A tryptophan sat midway along the binding site of the target, a DUF357 domain-containing protein. It belonged to a largely hydrophobic helical face, bordered by charged side chains and by a loop near the C-terminus. The binder was an 88-residue minibinder that met this face mainly with its first and fourth helices. All structures were modelled, and every verdict on binding was a prediction from those models, with nothing measured.

Target sequence: MRNGSDLKREAEKEIERMEGVFGSIEGEEGEVLRLARSYFEDSKYFFEKEDYLKSFEAAVISWAYVDALLHFGKARIPKELLKYFTVER

Starting binder, the first working design: HRMMRKFLKKLKSVAKTLRKHKPLSKKAKRLFDQLREAAENGDVERVRDLMQELIKVLKEDGAHGPADVIEALYIFFEIVVAKEKAMQ

The two are predicted to dock like this:
């Protein structure tokens, strides 16, 4: 289905970005970072179950929590990944 | 300015994707369309109002997944607003 294919692709893009992020993120473990990781794991779980909407939703929520952590200086990621986020350096 | 512009670009992209997929009520669809337009125009106050209304409507519709996404983005929206205000 065209809509299903588009949604799978959007979920894949978000997951790929967040895979790179969580492979390199540095920061003190706290509740927000833990939640961000949990949402990312959820996104991969839903992706495997072919629930691409829930996968996309979880990945975006994870993104939002990471962006907040970056803004408050509670986490850091490599400069090349900052382009996906709103923080200014 | 730059932080809010980046946020609005992400918000527009997310709204477009959610609008296209899964059944939504007519009211929710209209609010997504208006949100995308407000984000495109840089209308920060309208974006705030539309996000709040959209969260309410999505919850009333039982569309809790999309509601959770908009709610998370709304929290971050207010962080960006506060940071830009502090830089003035």
């Amino acid at each position: 289905m065209r809509n299903g294919s588009d949604l799978k692709r959007e979920a894949e893009k978000e997951i790929e970005r967040m895979e790179g992020v969580f492979g390199s993120i540095e920061g003190e473990e706290g509740e927000v970072l833990r939640l961000a990781r949990s949402y990312f794991e959820d996104s991969k779980y839903f992706f495997e179950k072919e629930d691409y909407l829930k996968s996309f939703e979880a990945a975006v929520i994870s993104w939002a929590y990471v962006d907040a952590l970056l803004h408050f200086g509670k986490a850091r990621i490599p400069k090349e990944l900052l382009k996906y986020f709103t923080v200014e350096r | 300015h730059r932080m809010m512009r980046k946020f609005l670009k992400k918000l527009k992209s997310v709204a477009k994707t959610l609008r296209k997929h899964k059944p939504l009520s007519k009211k929710a669809k209209r609010l997504f369309d208006q949100l995308r337009e407000a984000a495109e125009n840089g209308d920060v106050e309208r974006v705030r109002d539309l996000m709040q209304e959209l969260i309410k409507v999505l919850k009333e519709d039982g569309a809790h997944g999309p509601a959770d996404v908009i709610e998370a983005l709304y929290i971050f929206f207010e962080i960006v607003v506060a940071k830009e205000k502090a830089m003035q």

Step 1. Against the working design, Met3→Leu likely lost on binding. In the binder's first helix, the methionine had rested against target His71 and Glu88. Leucine kept His71 but traded Glu88 for Thr86, so losing touch with Glu88, or an awkward fit of the branched side chain, may have been the cost. Met3 stayed.

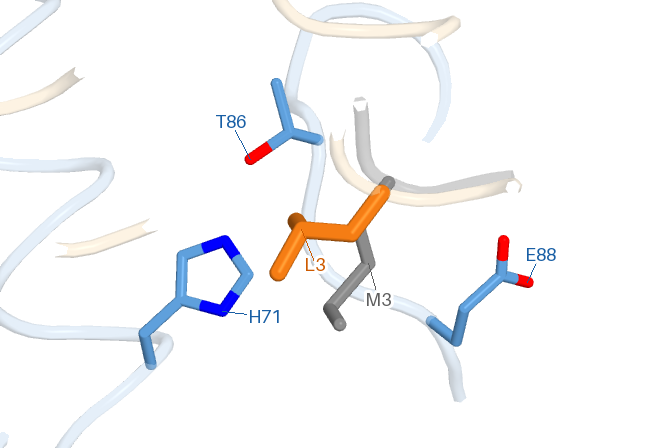
Met3→Leu beside target His71, Thr86 and Glu88, with the old side chain gray, the new one orange and target residues blue. Only one of the repeated predictions is pictured each time, with dashes for its possible hydrogen bonds; only those that persist from model to model count as bonds in the text.

Step 2. The Lys22→Ala variant was predicted to associate far more readily than the working design. This binder loop position touched target Leu53 both before and after, so the contacts alone did not explain the gain. Plausibly a charged side chain with no salt-bridge partner was a poor neighbour for a hydrophobic leucine. Ala22 was carried forward.

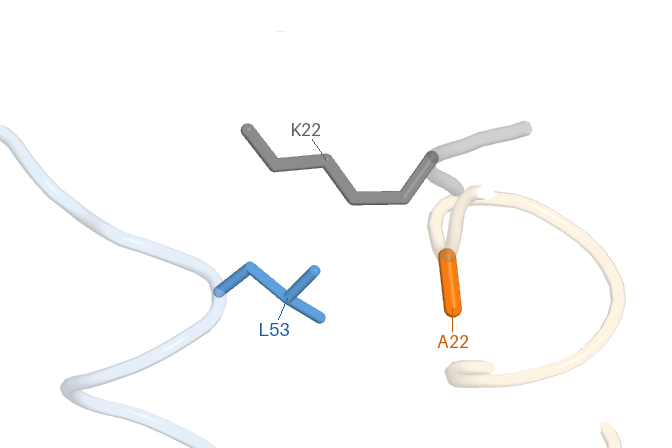
Lys22→Ala shown with target Leu53.

Step 3. Val14→Leu weakened predicted binding to the target. From the first helix, both side chains lay against target Phe56 and Val60. Leucine added bulk without finding a new partner, which suggested that valine already filled the space available on this hydrophobic patch. The edit was dropped.

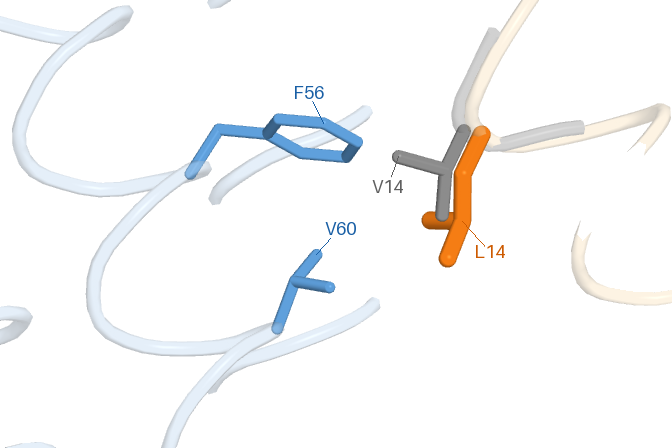
Val14→Leu shown with target Phe56 and Val60.

Step 4. Phe76→Val went down as a predicted improvement on the working design. In the binder's fourth helix, the phenylalanine had touched target Trp63, Asp67, Ala68, His71 and Thr86. Valine met only Ala64 and Asp67, while binder Ile79 gained contact with target Ala68. The ring may have crowded the interface, with the smaller residue letting the helix settle against the target's alanines. Val76 joined Ala22 in the working design.

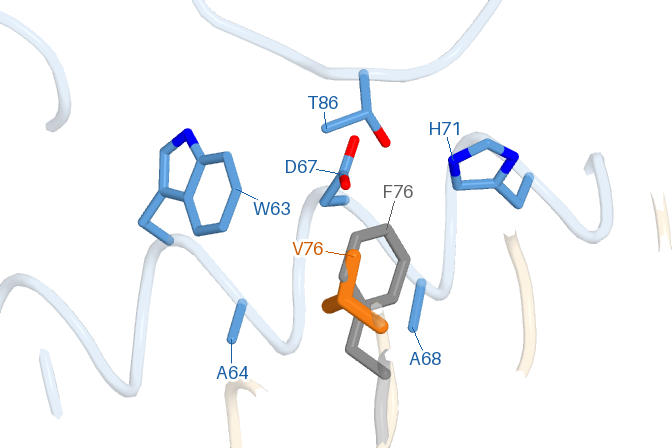
Phe76→Val among target Trp63, Ala64, Asp67, Ala68, His71 and Thr86.

Step 5. Gly65→Lys likely tied with the working design on binding. The glycine, in the fourth helix, only grazed target Glu57, and lysine did no more, forming no salt bridge despite the opposite charges. Binder Leu18 picked up a contact with that glutamate, to no evident benefit. Gly65 was retained.

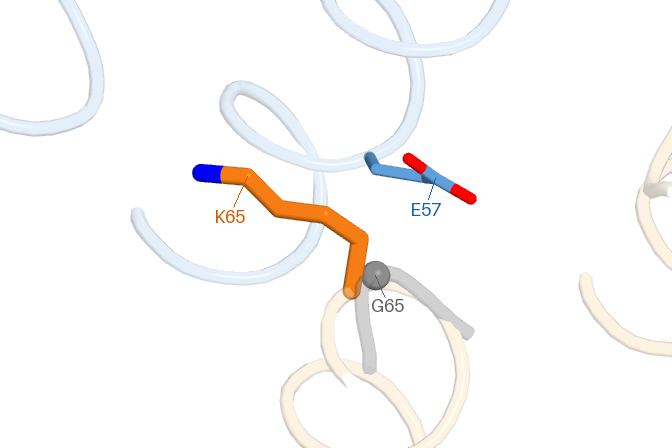
Gly65→Lys shown with target Glu57.

Step 6. With Ile79→Val, the binder was expected to associate about as readily as the working design. Shortening this fourth-helix side chain gave up target Ala68 but preserved His71 and Phe72. A smaller branched residue seemed sufficient against those rings, though it offered no advantage, and Ile79 stayed.

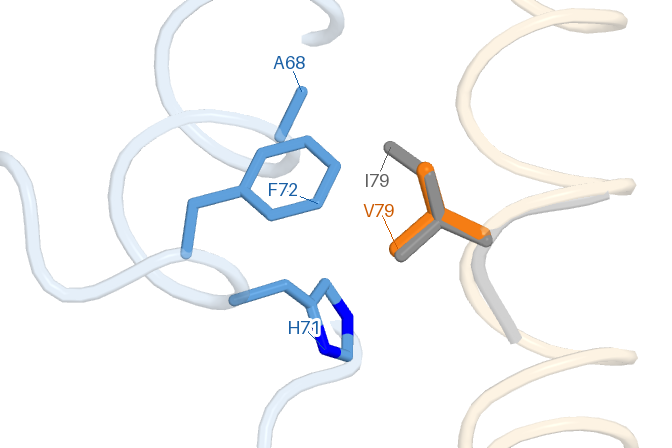
Ile79→Val near target Ala68, His71 and Phe72.

Step 7. Lys6→Phe left computed binding essentially unchanged. The first-helix lysine had hydrogen-bonded to the backbone of target Phe85 and leaned on Thr86. Phenylalanine lost that bond and spread across target Lys83, Tyr84, Phe85 and Thr86. Elsewhere, binder Val80 reached target Thr86, and binder Arg2 stopped resting against target Glu88. Gains and losses may have cancelled, and the edit was not kept.

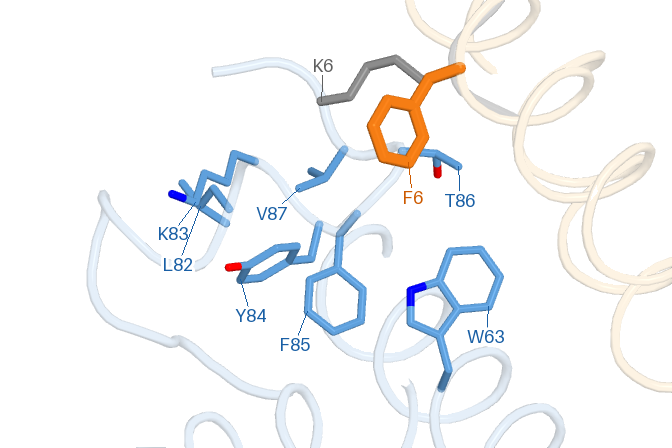
Lys6→Phe with target Trp63 and the stretch from Leu82 to Val87.

Step 8. Thr17→Val registered as no real change from the working design in predicted binding. Replacing a hydroxyl with a methyl preserved the shape of this first-helix residue and its contacts with target Glu10 and Phe56, although binder His21 slipped away from target Asn3. The hydroxyl appeared to matter little. Thr17 remained.

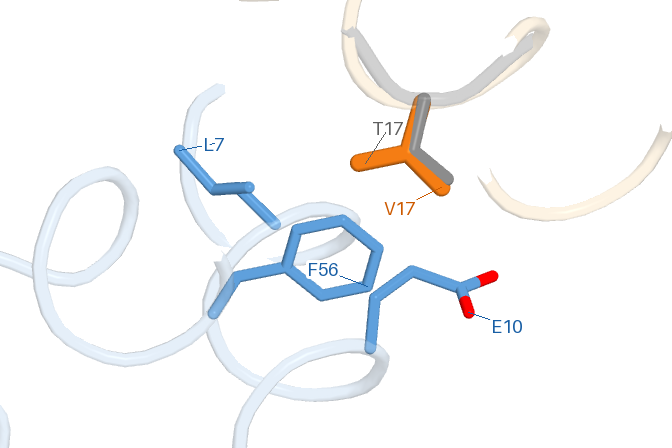
Thr17→Val near target Leu7, Glu10 and Phe56.

Step 9. Set against the working design, His21→Asn likely came out even on binding. At the end of the first helix, histidine had touched target Asn3 and Leu7 and hydrogen-bonded to Asp6. Asparagine kept only Leu7, implying that the bond was worth little, perhaps because water competes well at the edge of an interface. His21 stayed.

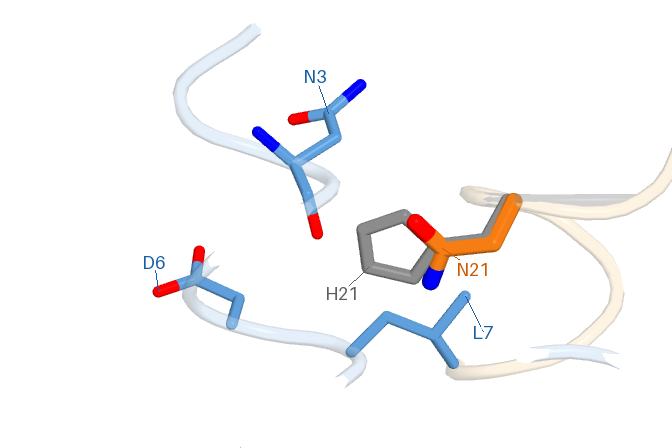
His21→Asn near target Asn3, Asp6 and Leu7.

Step 10. The Met3→Ala variant was modelled as associating about as readily as the working design. Methionine's packing against target Glu88 gave way to a backbone hydrogen bond with the same residue, and binder Lys83 lost its bond to the backbone of target His71. A long side chain therefore seemed unnecessary at position 3, but the edit was not adopted.

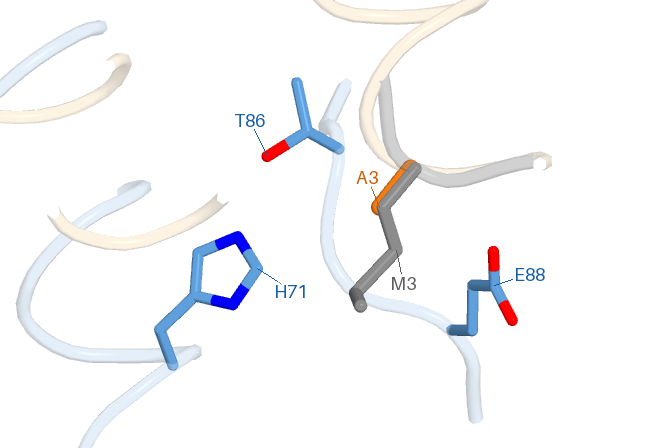
Met3→Ala shown with target His71, Thr86 and Glu88.

Step 11. His21→Leu made no appreciable difference to predicted binding. Leucine lay against target Asn3, Asp6 and Leu7, covering the same ground as histidine without the hydrogen bond to Asp6. As with asparagine, that bond looked dispensable. The working design kept its histidine.

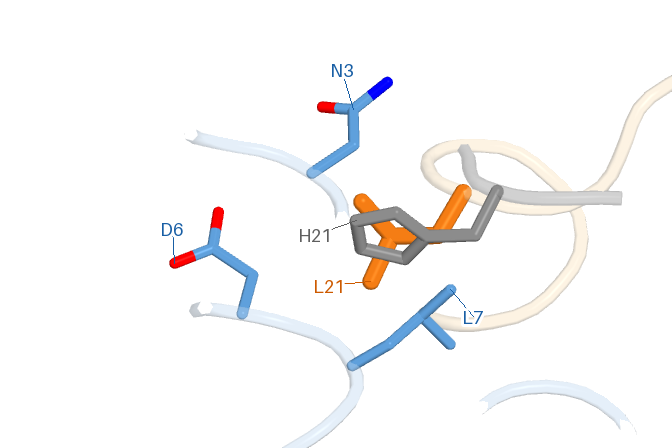
His21→Leu shown with target Asn3, Asp6 and Leu7.

Step 12. Ala22→Met was entered as level with the working design in computed binding. Methionine touched target Leu53 as alanine had, and binder His21 added packing against target Asp6. Since a long neutral side chain was tolerated here, lysine's earlier handicap probably came from its charge more than its length. Ala22 remained.

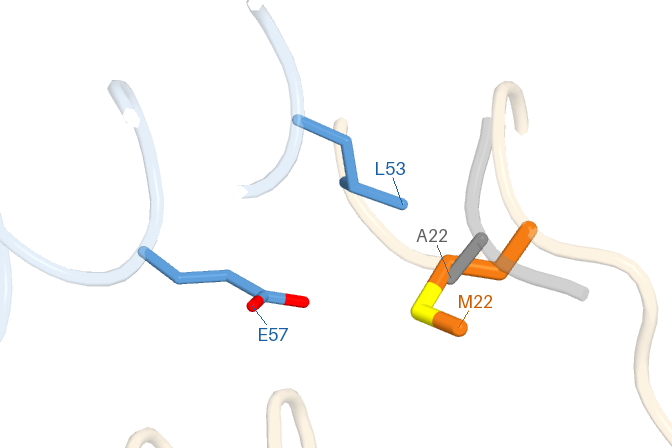
Ala22→Met near target Leu53 and Glu57.

Step 13. Lys83→Met in the binder likely matched the working design on binding. The fourth-helix lysine had lain against target His71, hydrogen-bonding to its side chain and backbone. Methionine gave up those bonds and rested on His71 and Phe72. Binder Lys6 and His21 gained bonds to the backbones of target Val87 and Asn3, respectively, and binder Val76 reached target Trp63. These additions may have offset the loss. The lysine stayed.

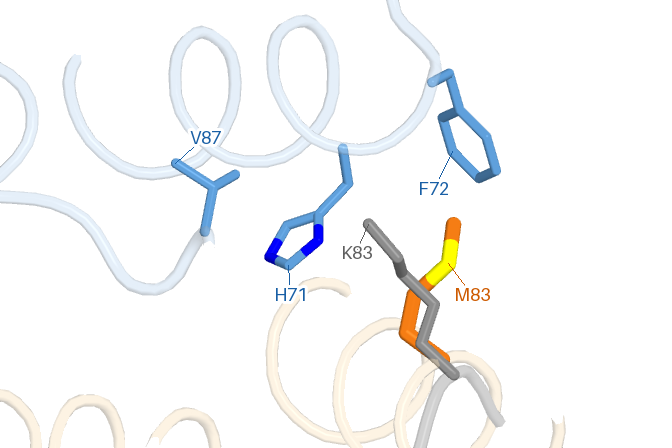
Binder Lys83→Met near target His71, Phe72 and Val87.

Step 14. Carrying Asp68→Glu, the binder was predicted to engage the target about as readily as the working design. Aspartate had only brushed target Ile61 from the fourth helix. The longer glutamate settled against Ile61 and Tyr39 and hydrogen-bonded to the tyrosine. The cost of stripping water from a carboxylate may have absorbed any benefit, and Asp68 was retained.

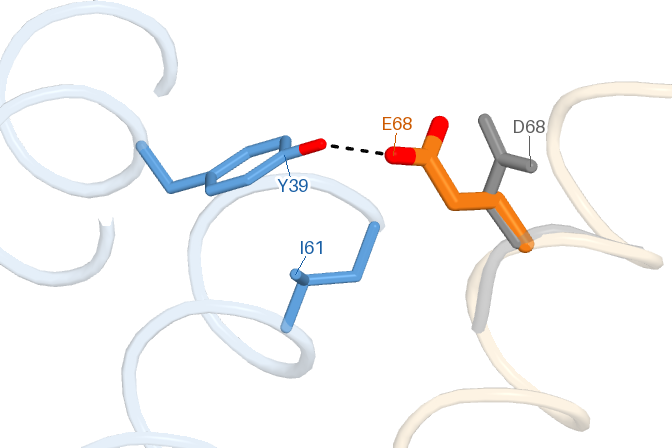
Asp68→Glu shown with target Tyr39 and Ile61.

Step 15. Met3→Thr left modelled binding about where it was. Where methionine had simply leaned on target Glu88, threonine made backbone and side-chain hydrogen bonds to it and also touched Thr86. Of the residues tried here, only leucine had lost Glu88 and only leucine had fared worse, although it was tested in an earlier working design. Met3 stayed.

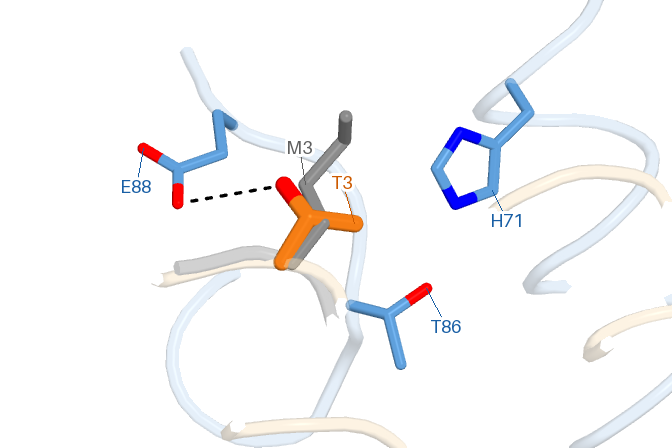
Met3→Thr near target His71, Thr86 and Glu88.

Step 16. Leu73→Trp counted as no predicted change from the working design. In the fourth helix, leucine had sat against target Val60 and Trp63. Tryptophan kept both, added Ala64 and hydrogen-bonded to the backbone of Val60, while binder Lys6 lost contact with target Thr86. The position apparently had room for a large ring but no need of one, and Leu73 remained.

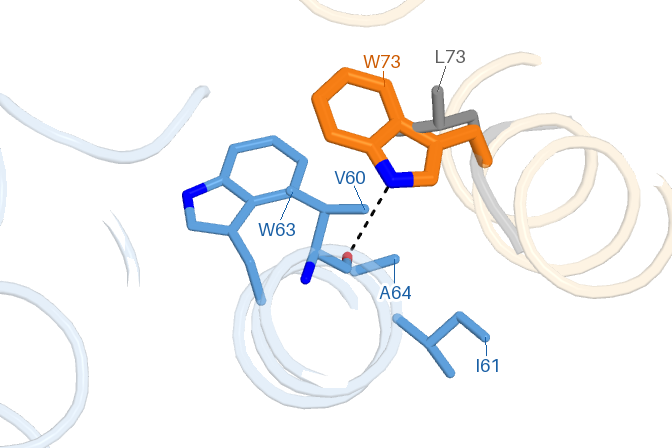
Leu73→Trp among target Val60, Ile61, Trp63 and Ala64.

Step 17. Against the working design, Gly65→Tyr was a likely tie on binding. Glycine had scarcely reached target Glu57, whereas tyrosine lay against Lys54, and binder Leu18 and Pro66 both gained contact with target Glu57. Together with the lysine result, this suggested that position 65 lay outside the decisive part of the interface. The edit was set aside.

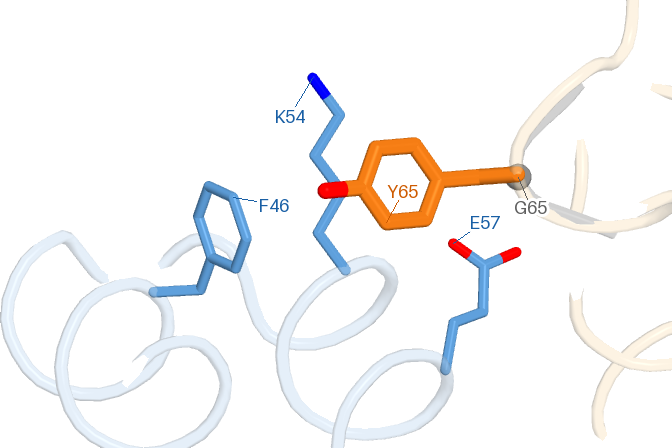
Gly65→Tyr near target Phe46, Lys54 and Glu57.

The best design of the series carried Lys22→Ala + Phe76→Val. It ranked far above the start in predicted binding, and its interface was modelled with confidence.

Final binder sequence: HRMMRKFLKKLKSVAKTLRKHAPLSKKAKRLFDQLREAAENGDVERVRDLMQELIKVLKEDGAHGPADVIEALYIVFEIVVAKEKAMQ

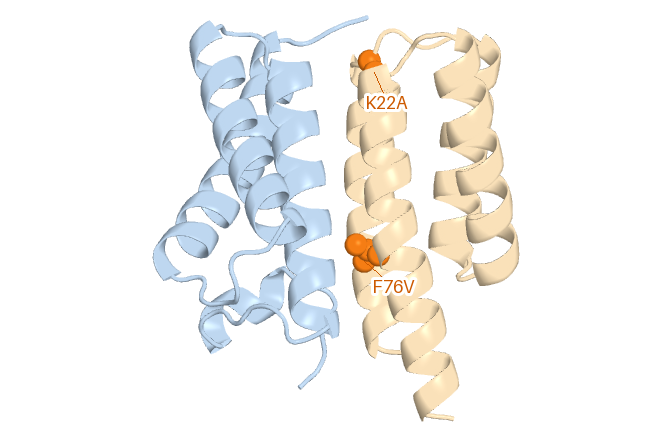
The whole final complex, with the target pale blue, the binder pale orange and the side chains that differ from the start as orange spheres.

For this target, the predictions favored a hydrophobic core of modestly sized side chains. Binder Val14 and Leu18 covered target Phe56, binder Val69, Ala72 and Leu73 covered the patch formed by target Val60, Ile61 and Trp63, and binder Val76 and Ile79 continued the strip from target Ala64 to Phe72. The clearest preferences in the binder were for an uncharged residue at position 22, where alanine and methionine served alike, and for compact valines at 14 and 76. Position 73 accepted leucine or tryptophan, and position 79 isoleucine or valine.

Around that core, binder Arg2, Lys10 and Lys20 formed salt bridges with target Glu88, Glu14 and Asp6, respectively. Like binder positions 18, 69 and 72, they were never varied, so their worth remained untested. Binder positions 6, 17, 21, 65, 68 and 83 tolerated the replacements tried, and extra contacts there brought no predicted gain. The choices the predictions argued against were lysine at 22 beside target Leu53, a bulky phenylalanine at 76, and leucine at either 14 or 3.